# Side-chain replacements in a nanobody against a DHHA1 domain-containing protein

The target was a DHHA1 domain-containing protein from Gammaproteobacteria: MKRRLVIGGHDVPVASLPYTLTSDAGHLMAQGETFAACYWDTPDGRVFSLRSADEGLDVSEIAKQYGGGGHRNASGFRVPFGHELTK

The starting nanobody, numbered sequentially along its chain, was: QVQLVESGGGVVQAGGSLRLSCAASGSIYGIVSSAWYRQAPGNVRRLVAAINSDGRPINYEDSVRGRFTISRDNAENTVSLQMNSLKPEDTAIYYCNVLVIGRPSKALVDSWGQGTQVTVSS

Computed backbone of the complex, before any changes:
């Protein structure tokens, strides 16, 4: 399921996907965007996988705002249920 | 594949200290965040402490704040939990959690250890 959310102050494409699909789907969704996000839920919260193209943003800086991190083009974070990004 | 190995659990008297350690190994492209969770008998698993990829602690459960310290060693892919001033209510199975970017796919993987028992006697 695809939609858009504001993450780190940026309106980006977001999809709910099994974690095994999030890297490939995220890279495709990120083309022409600042970045894209895919997420899946665990008993312990919602995990977001962030991807950007080289011309997009450094997603590690976005992820750090939510307690995560990673590399410029591939990063992630987890938020607890009840967080703004879970609504 | 990523494997997590916890160590440092055991039995200790109230007021004592333990240091839990969790080593991540395998096909790791990067570590996104690390955390310790615990599950007391008859309860759900709850977050104890979390730390980001920069080694900055990002959350502590209120009941452990000031007593527990989470830290990371990026060179060895190890996250630790220093537990001081232990209380009987800290008795639980402690689980290491690492959110990992794996190799070669760069998929983001939610990895969990097998758990280590901490028992605090009064």
């Amino acid at each position: 399921m695809k939609r858009r959310l504001v993450i780190g102050g940026h309106d980006v494409p977001v999809a709910s996907l099994p974690y095994t699909l999030t890297s490939d789907a995220g890279h495709l969704m990120a083309q022409g965007e600042t970045f894209a996000a895919c997420y899946w839920d665990t008993p312990d919260g919602r995990v977001f996988s962030l991807r950007s193209a080289d011309e997009g943003l450094d997603v590690s800086e976005i992820a750090k705002q939510y307690g995560g991190g990673g590399h410029r083009n591939a990063s992630g974070f987890r938020v607890p249920f009840g967080h703004e990004l879970t609504k | 594949q990523v494997q997590l190995v916890e160590s440092g659990g055991g039995v200790v008297q109230a007021g004592g200290s333990l240091r839990l350690s969790c080593a991540a190994s395998g096909s790791i492209y990067g570590i996104v965040s690390s955390a310790w969770y615990r599950q007391a008998p008859g309860n759900v698993r709850r977050l104890v402490a979390a730390i980001n990829s920069d080694g900055r602690p990002i959350n502590y459960e209120d009941s452990v704040r000031g007593r527990f310290t989470i830290s990371r060693d990026n060179a060895e892919n190890t996250v630790s939990l220093q537990m001081n001033s232990l209380k009987p209510e800290d008795t639980a199975i402690y689980y290491c959690n690492v959110l990992v970017i794996g190799r070669p796919s760069k998929a983001l993987v939610d990895s969990w250890g097998q758990g280590t028992q901490v028992t605090v006697s009064s």

All structures and outcomes below were computed rather than measured, and remain plausible but untested predictions.

Mutant 1. Changing lysine 106 to phenylalanine in CDR3 greatly reduced predicted binding. The backbone hydrogen bond to target Arg51 survived, and the ring packed against target His71. However, the nanobody shifted: its Tyr29 lost a backbone hydrogen bond to His71, and its Asp54 lost packing and a salt bridge with target Lys64. The new contact seemed to cost more than it supplied.

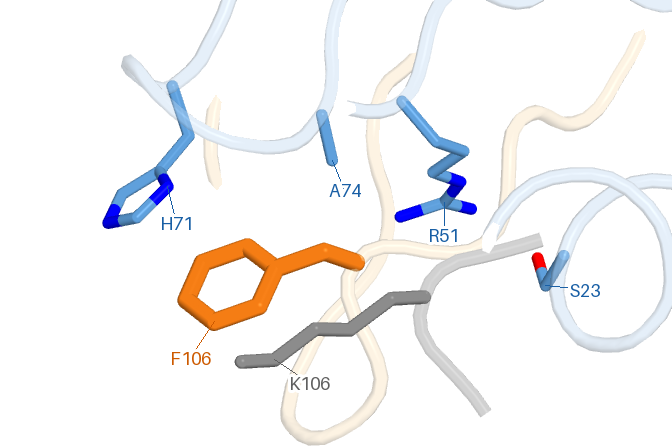
Lysine 106 (old side chain, gray) to phenylalanine (new, orange), with target Ser23, Arg51, His71 and Ala74 in blue. Only one of the repeated predictions is pictured each time, with dashes for its possible hydrogen bonds; the description keeps to bonds found in a majority of the models.

Mutant 2. With serine 105 to lysine in CDR3, predicted binding was essentially unchanged. Lysine kept the backbone hydrogen bond to target Ser23 and added a salt bridge to target Asp24, while nanobody Asp54 stopped packing on target Lys64. Exposed charge pairs often yield little because water competes for both partners. The starting design remained the parent.

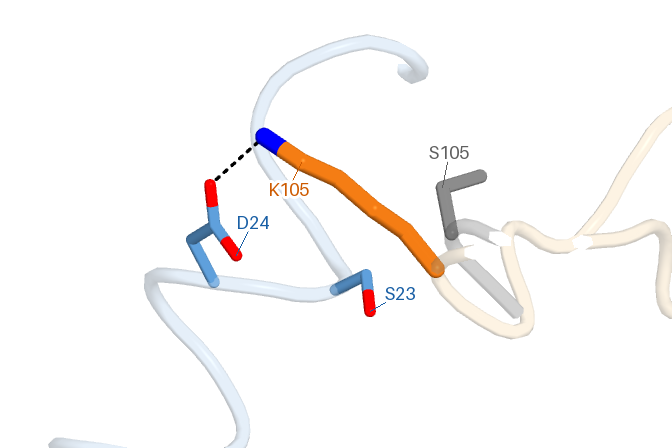
Serine 105 to lysine, with target Ser23 and Asp24.

Mutant 3. Replacing isoleucine 101 with alanine in CDR3 reduced predicted binding sharply. Isoleucine had only grazed target Gly70, His71, Ala74 and Ser75, yet the mutant could not be placed reliably on the target. Such light contacts hardly explained the loss, though the larger side chain may have supported the loop's shape.

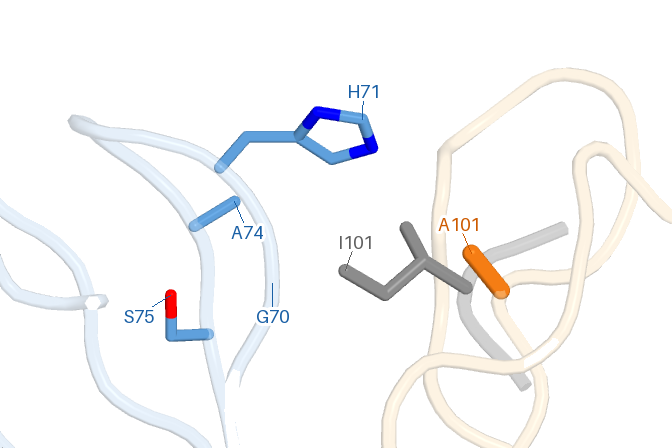
Isoleucine 101 to alanine, with target Gly70, His71, Ala74 and Ser75.

Mutant 4. Leucine 99 to glycine, also in CDR3, greatly reduced predicted binding. Leucine had covered Val47 and Phe77 on the target's strands, and without it no dependable complex emerged. Glycine probably both uncovered this hydrophobic patch and loosened the loop.

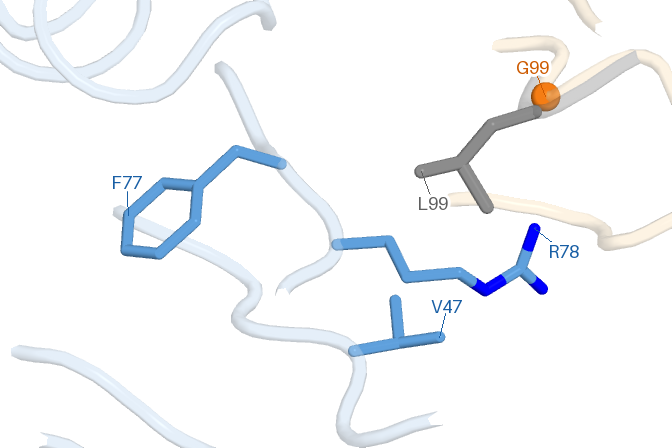
Leucine 99 to glycine, overlaid on the parent's pose, with target Val47, Phe77 and Arg78.

Mutant 5. Isoleucine 58 to threonine in CDR2 improved predicted binding. Both side chains packed on target Gly67, and nanobody Ile101 now rested against target Ala74. Threonine keeps isoleucine's branched shape but is smaller and more polar, which may suit the exposed backbone of a glycine-rich loop. This mutant became the parent.

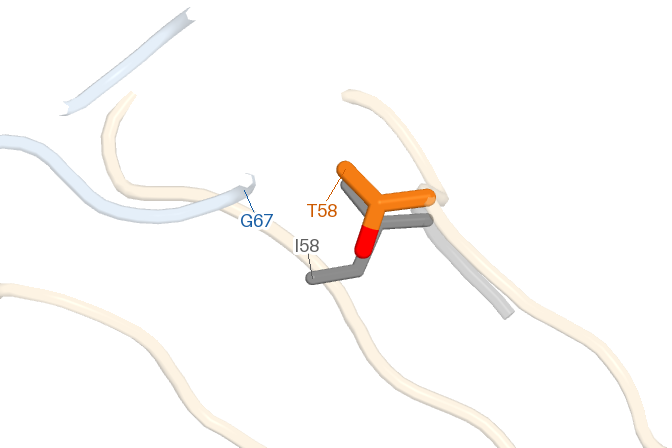
Isoleucine 58 to threonine, with target Gly67.

Mutant 6. Tyrosine 29 to threonine in CDR1 was combined with isoleucine 101 to histidine and leucine 108 to glutamate in CDR3, and predicted binding was greatly reduced. The original residues had packed on target His71, on Ala74, and on Trp40, Val47 and Ser49, respectively. The mutant found no convincing position. Burying a charge at 108 was one plausible cause, but the replacements could not be separated.

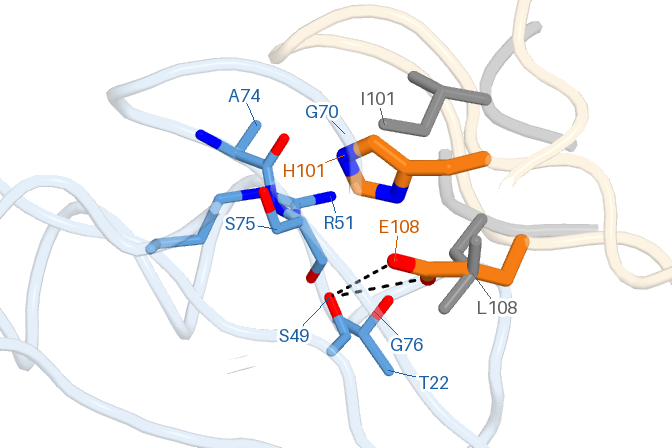
Leucine 108 to glutamate and isoleucine 101 to histidine, with target residues including Ser49, Arg51 and Ala74.

Mutant 7. Lysine 106 to glutamate left predicted binding about where it was. The hydrogen bond to target Arg51 persisted despite the charge reversal, because it came from the nanobody's backbone. Charge apparently mattered little here, and the parent stayed the same.

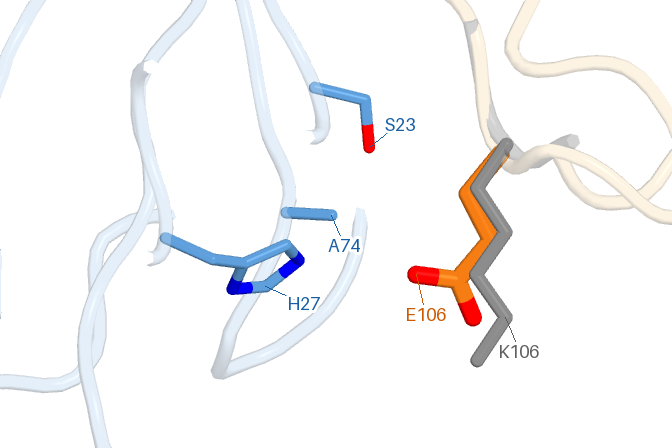
Lysine 106 to glutamate, with target Ser23, His27 and Ala74.

Mutant 8. Glycine 30 to phenylalanine in CDR1, with isoleucine 101 to phenylalanine and lysine 106 to leucine, also left predicted binding unchanged. Phe30 packed on target Gly70 and His71, Phe101 covered Ser75 as well as Ala74, and Leu106 kept the backbone bond to Arg51. Possibly offsetting the gains, nanobody Tyr29 and Ser53 lost hydrogen bonds to target His71 and Gly68, and nanobody Asn52 left Gly67. The parent was retained.

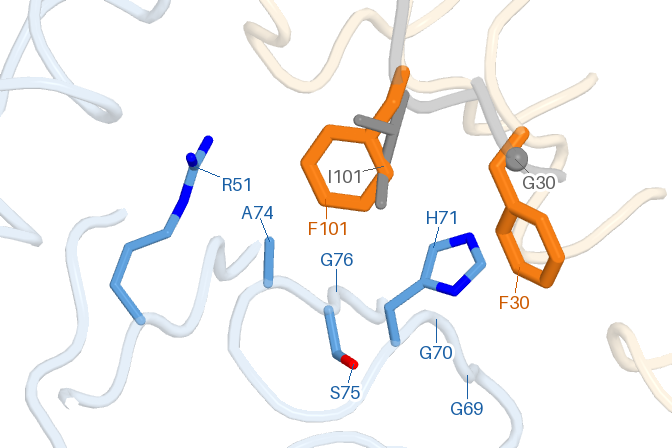
Isoleucine 101 and glycine 30 each to phenylalanine, with target residues including Gly70, His71, Ala74 and Ser75.

Mutant 9. Threonine 58 to isoleucine, lysine 106 to arginine and CDR3 aspartate 110 to glutamate together reduced predicted binding. Position 110 lost its salt bridge to target Arg78, and the nanobody shifted, bringing Ile58 to target Pro80 and nanobody Val32 from the target's glycine loop to Phe77. Arg106 packed on target His71 and Ala74. As in mutant 1, reaching His71 from 106 accompanied a shift, although any of the replacements could have been responsible.

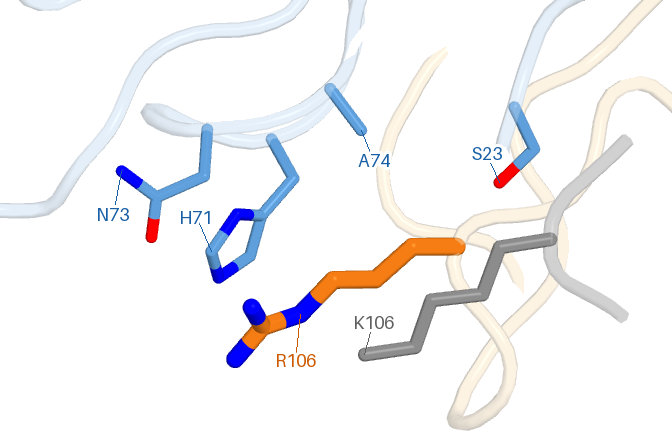
Lysine 106 to arginine, with target Ser23, His71, Asn73 and Ala74.

Mutant 10. Valine 32 to isoleucine in CDR1, with serine 105 to proline and alanine 107 to arginine in CDR3, reduced predicted binding. Ile32 kept valine's packing on target Gly68, Gly69 and Gly76, while Pro105 and Arg107 formed hydrogen bonds with target Ser23 and Thr20. But nanobody Ile101 and Leu108 lost their packing on target Ala74 and Val47, suggesting that CDR3 sat less snugly.

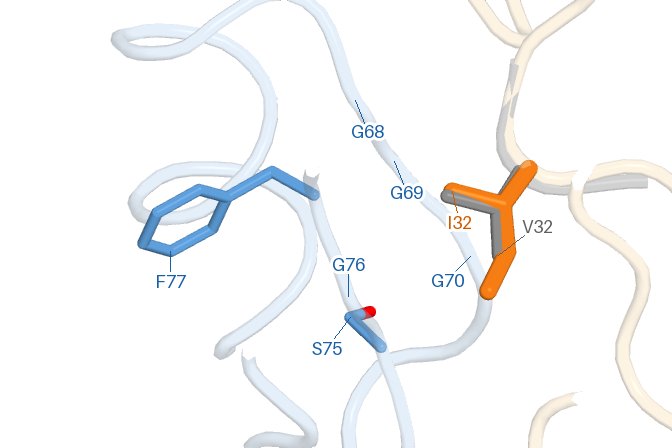
Valine 32 to isoleucine, with target residues including Gly68, Gly69 and Gly76.

Mutant 11. Glycine 30 to threonine, with isoleucine 51 to leucine and aspartate 54 to glutamate in CDR2, improved predicted binding. Glycine had merely brushed target His71, whereas threonine packed on it and formed a hydrogen bond, although nanobody Tyr29 lost its own. Glu54 preserved the salt bridge to target Lys64, and Leu51 lightly touched Gly67. Nanobody Ser53 gained a backbone-to-backbone bond with target Gly68 and packing on Gly69, while nanobody Leu108 exchanged target Val47 for Gly76. A closer fit to the glycine loop may explain the gain, which could not be assigned to one replacement. All three entered the new parent.

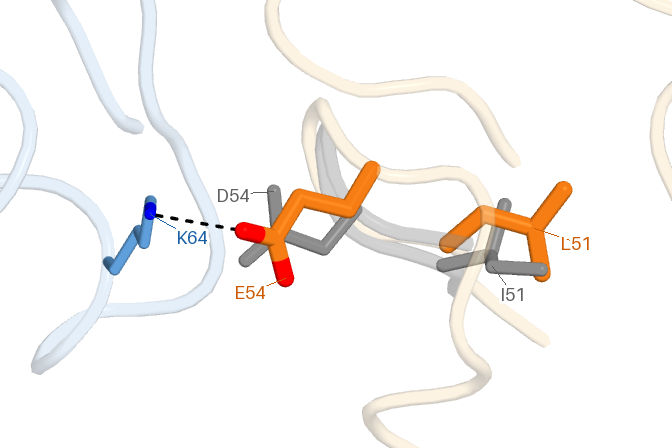
Aspartate 54 to glutamate and isoleucine 51 to leucine, with target Lys64.

Mutant 12. Valine 32 to asparagine, along with asparagine 52 to serine and serine 53 to histidine in CDR2, greatly reduced predicted binding. The three original residues had lined target Gly67 to Gly69, with Ser53 bonding twice to the Gly68 backbone. The model could no longer settle on a complex. Glycines allow a very close approach, so histidine may have been too bulky, though it was not tested alone.

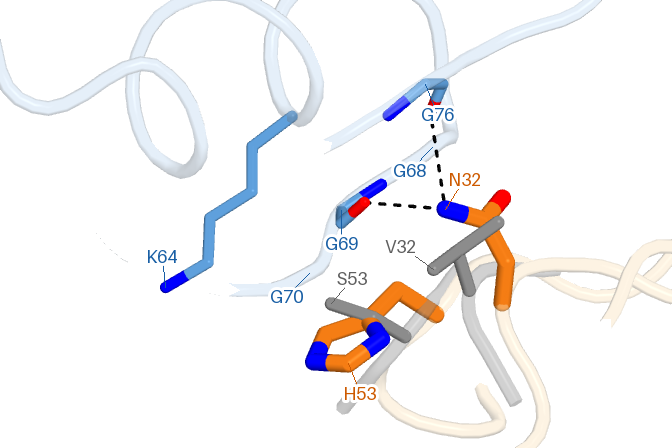
Valine 32 to asparagine and serine 53 to histidine, with target residues including Lys64, Gly68 and Gly69.

Mutant 13. When valine 32 to lysine joined alanine 107 to leucine and leucine 108 to isoleucine, predicted binding was again greatly reduced. Val32 had rested on target Gly69, Ala107 had skimmed Arg51, and Leu108 had packed on Trp40, Ser49 and Gly76. With the mutant's placement uncertain, the added charge, extra bulk and altered branching all remained possible causes.

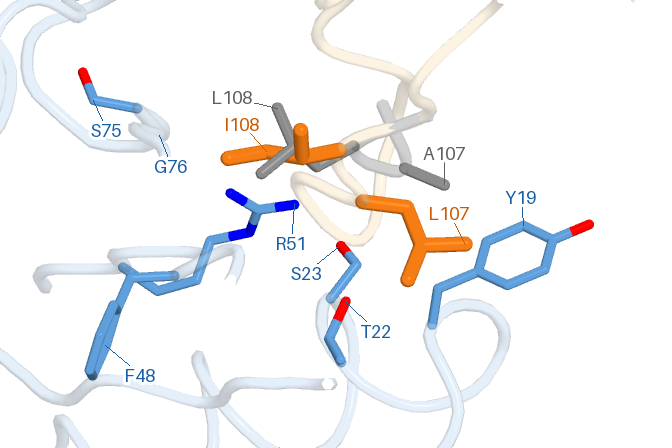
Leucine 108 to isoleucine and alanine 107 to leucine, overlaid on the parent's pose, with target residues including Arg51 and Gly76.

Mutant 14. Aspartate 110 to tyrosine caused a large reduction in predicted binding. Aspartate had formed a salt bridge with target Arg78, which a bulky, neutral ring cannot reproduce, and no trustworthy complex resulted. Since glutamate had also lost the bridge in mutant 9, length may have mattered alongside charge.

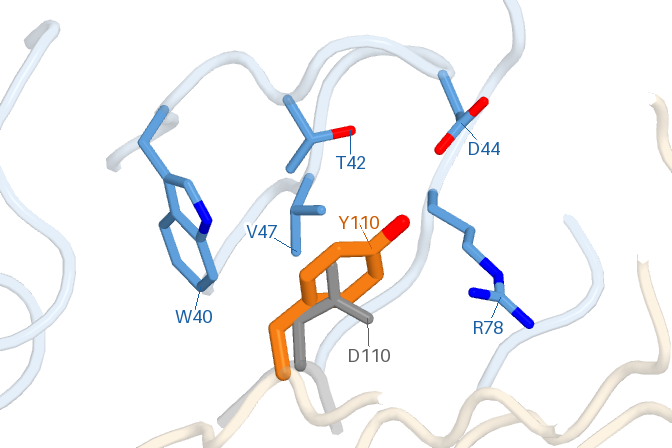
Aspartate 110 to tyrosine, with target residues including Trp40, Val47 and Arg78.

Mutant 15. Asparagine 97 to valine, at the base of CDR3, greatly reduced predicted binding. Asparagine had hydrogen-bonded to target Arg78 in the starting design but made only slight contact in the parent. The mutant docked differently, with valine grazing target Pro18 and Leu21. A polar group here may have helped orient the nanobody, though that slight contact did not account for so large an effect.

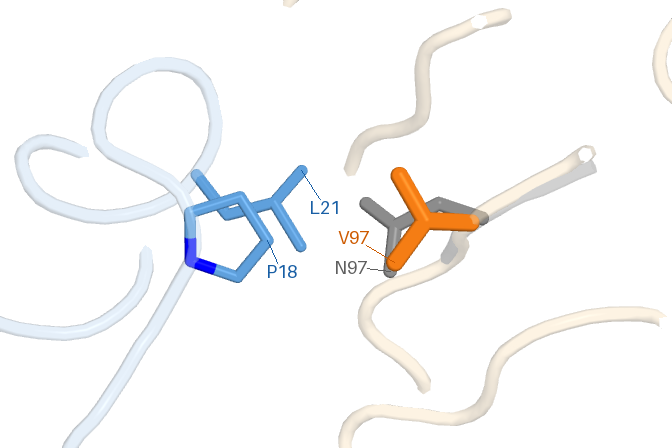
Asparagine 97 to valine, with the parent overlaid on the mutant's pose and target Pro18 and Leu21 drawn.

Mutant 16. After leucine 108 to glutamine, predicted binding was much reduced. Glutamine still packed on target Trp40 and Ser49 and added a hydrogen bond to the Phe48 backbone, but it lost Gly76, and nanobody Val32 left target Gly69. The new bond probably could not repay the cost of burying a polar amide where leucine had fitted.

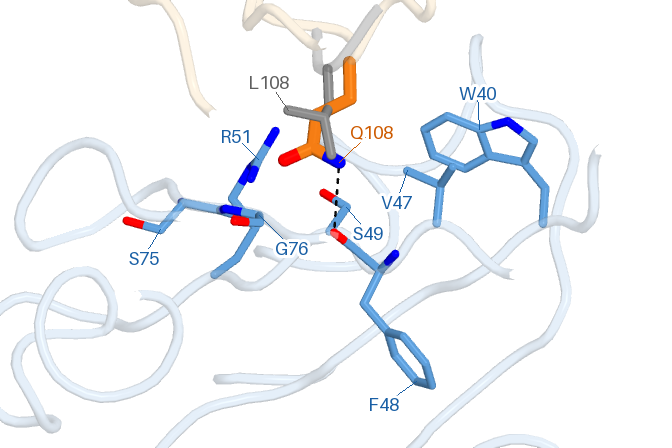
Leucine 108 to glutamine, with target residues including Trp40, Phe48, Ser49 and Gly76.

Mutant 17. Leucine 51 to tyrosine, glutamate 54 to serine and aspartate 110 to glutamate together reduced predicted binding steeply. Leu51 had scarcely met the target, but the two acids had paired with target Lys64 and Arg78. Disturbing both salt bridges may explain why no reliable complex formed, although a contribution from tyrosine could not be excluded.

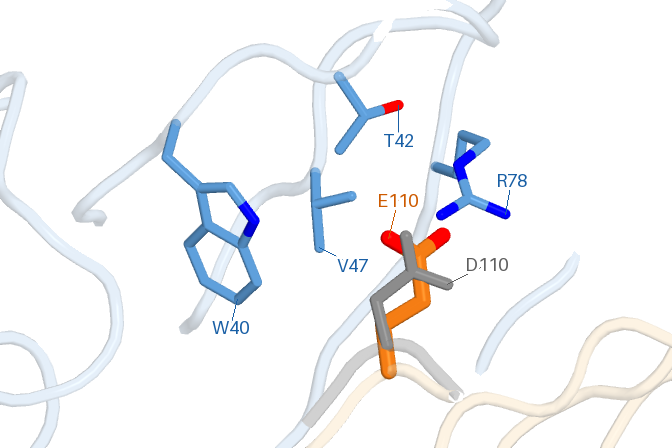
Aspartate 110 to glutamate, overlaid on the parent's pose, with target Trp40, Thr42, Val47 and Arg78.

Mutant 18. Serine 105 to phenylalanine greatly reduced predicted binding. Serine had only lightly touched target Ser23, and the mutant made a backbone hydrogen bond to it, so the contacts did not explain the result. Lysine had been tolerated here in an earlier parent, which argued against size alone.

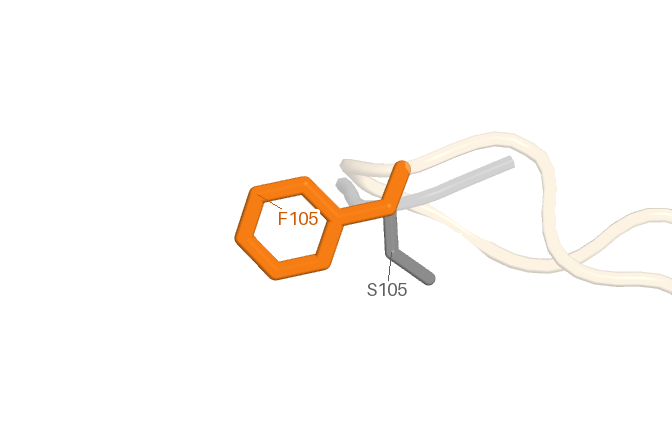
Serine 105 to phenylalanine, with no target residue near enough to draw.

The best design was mutant 11, carrying Thr30, Leu51, Glu54 and Thr58. Its interface was confidently modelled, and its predicted binding was greatly improved over the start. Its sequence was: QVQLVESGGGVVQAGGSLRLSCAASGSIYTIVSSAWYRQAPGNVRRLVAALNSEGRPTNYEDSVRGRFTISRDNAENTVSLQMNSLKPEDTAIYYCNVLVIGRPSKALVDSWGQGTQVTVSS

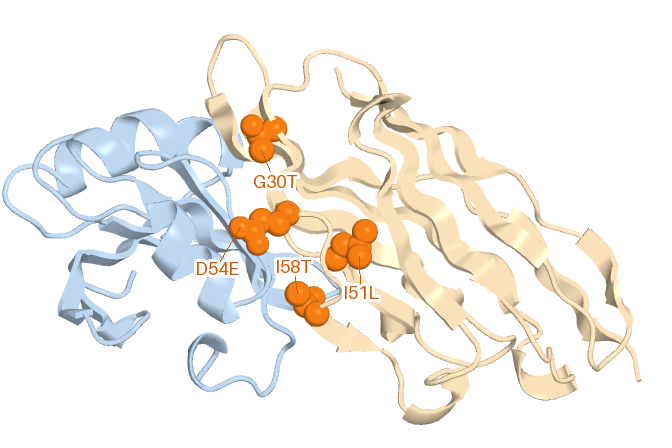
The final complex, with the target pale blue, the nanobody pale orange and side chains differing from the start as orange spheres.

For this target, the predictions favored hydrophobic CDR3 side chains: Leu99 on target Val47 and Phe77, Leu108 on Trp40, Ser49 and Gly76, and a residue larger than alanine at 101 beside Ala74. Along the target's loop from Gly67 to His71, they favored compact nanobody residues, namely Thr30, Val32, Asn52, Ser53 and Thr58, with Tyr29 also packing on His71. They favored an acid at 54 for target Lys64, aspartate at 110 for Arg78, and retaining Asn97. Framework Tyr37, Arg45 and Trp112 met target Asp44 but were never varied. Position 106 bonded through its backbone and accepted either charge.

The predictions disfavored trimming 99 or 101, a polar residue at 108, valine at 97, and aromatic rings at 105, 106 or 110. An added contact offered little when it disturbed the existing fit.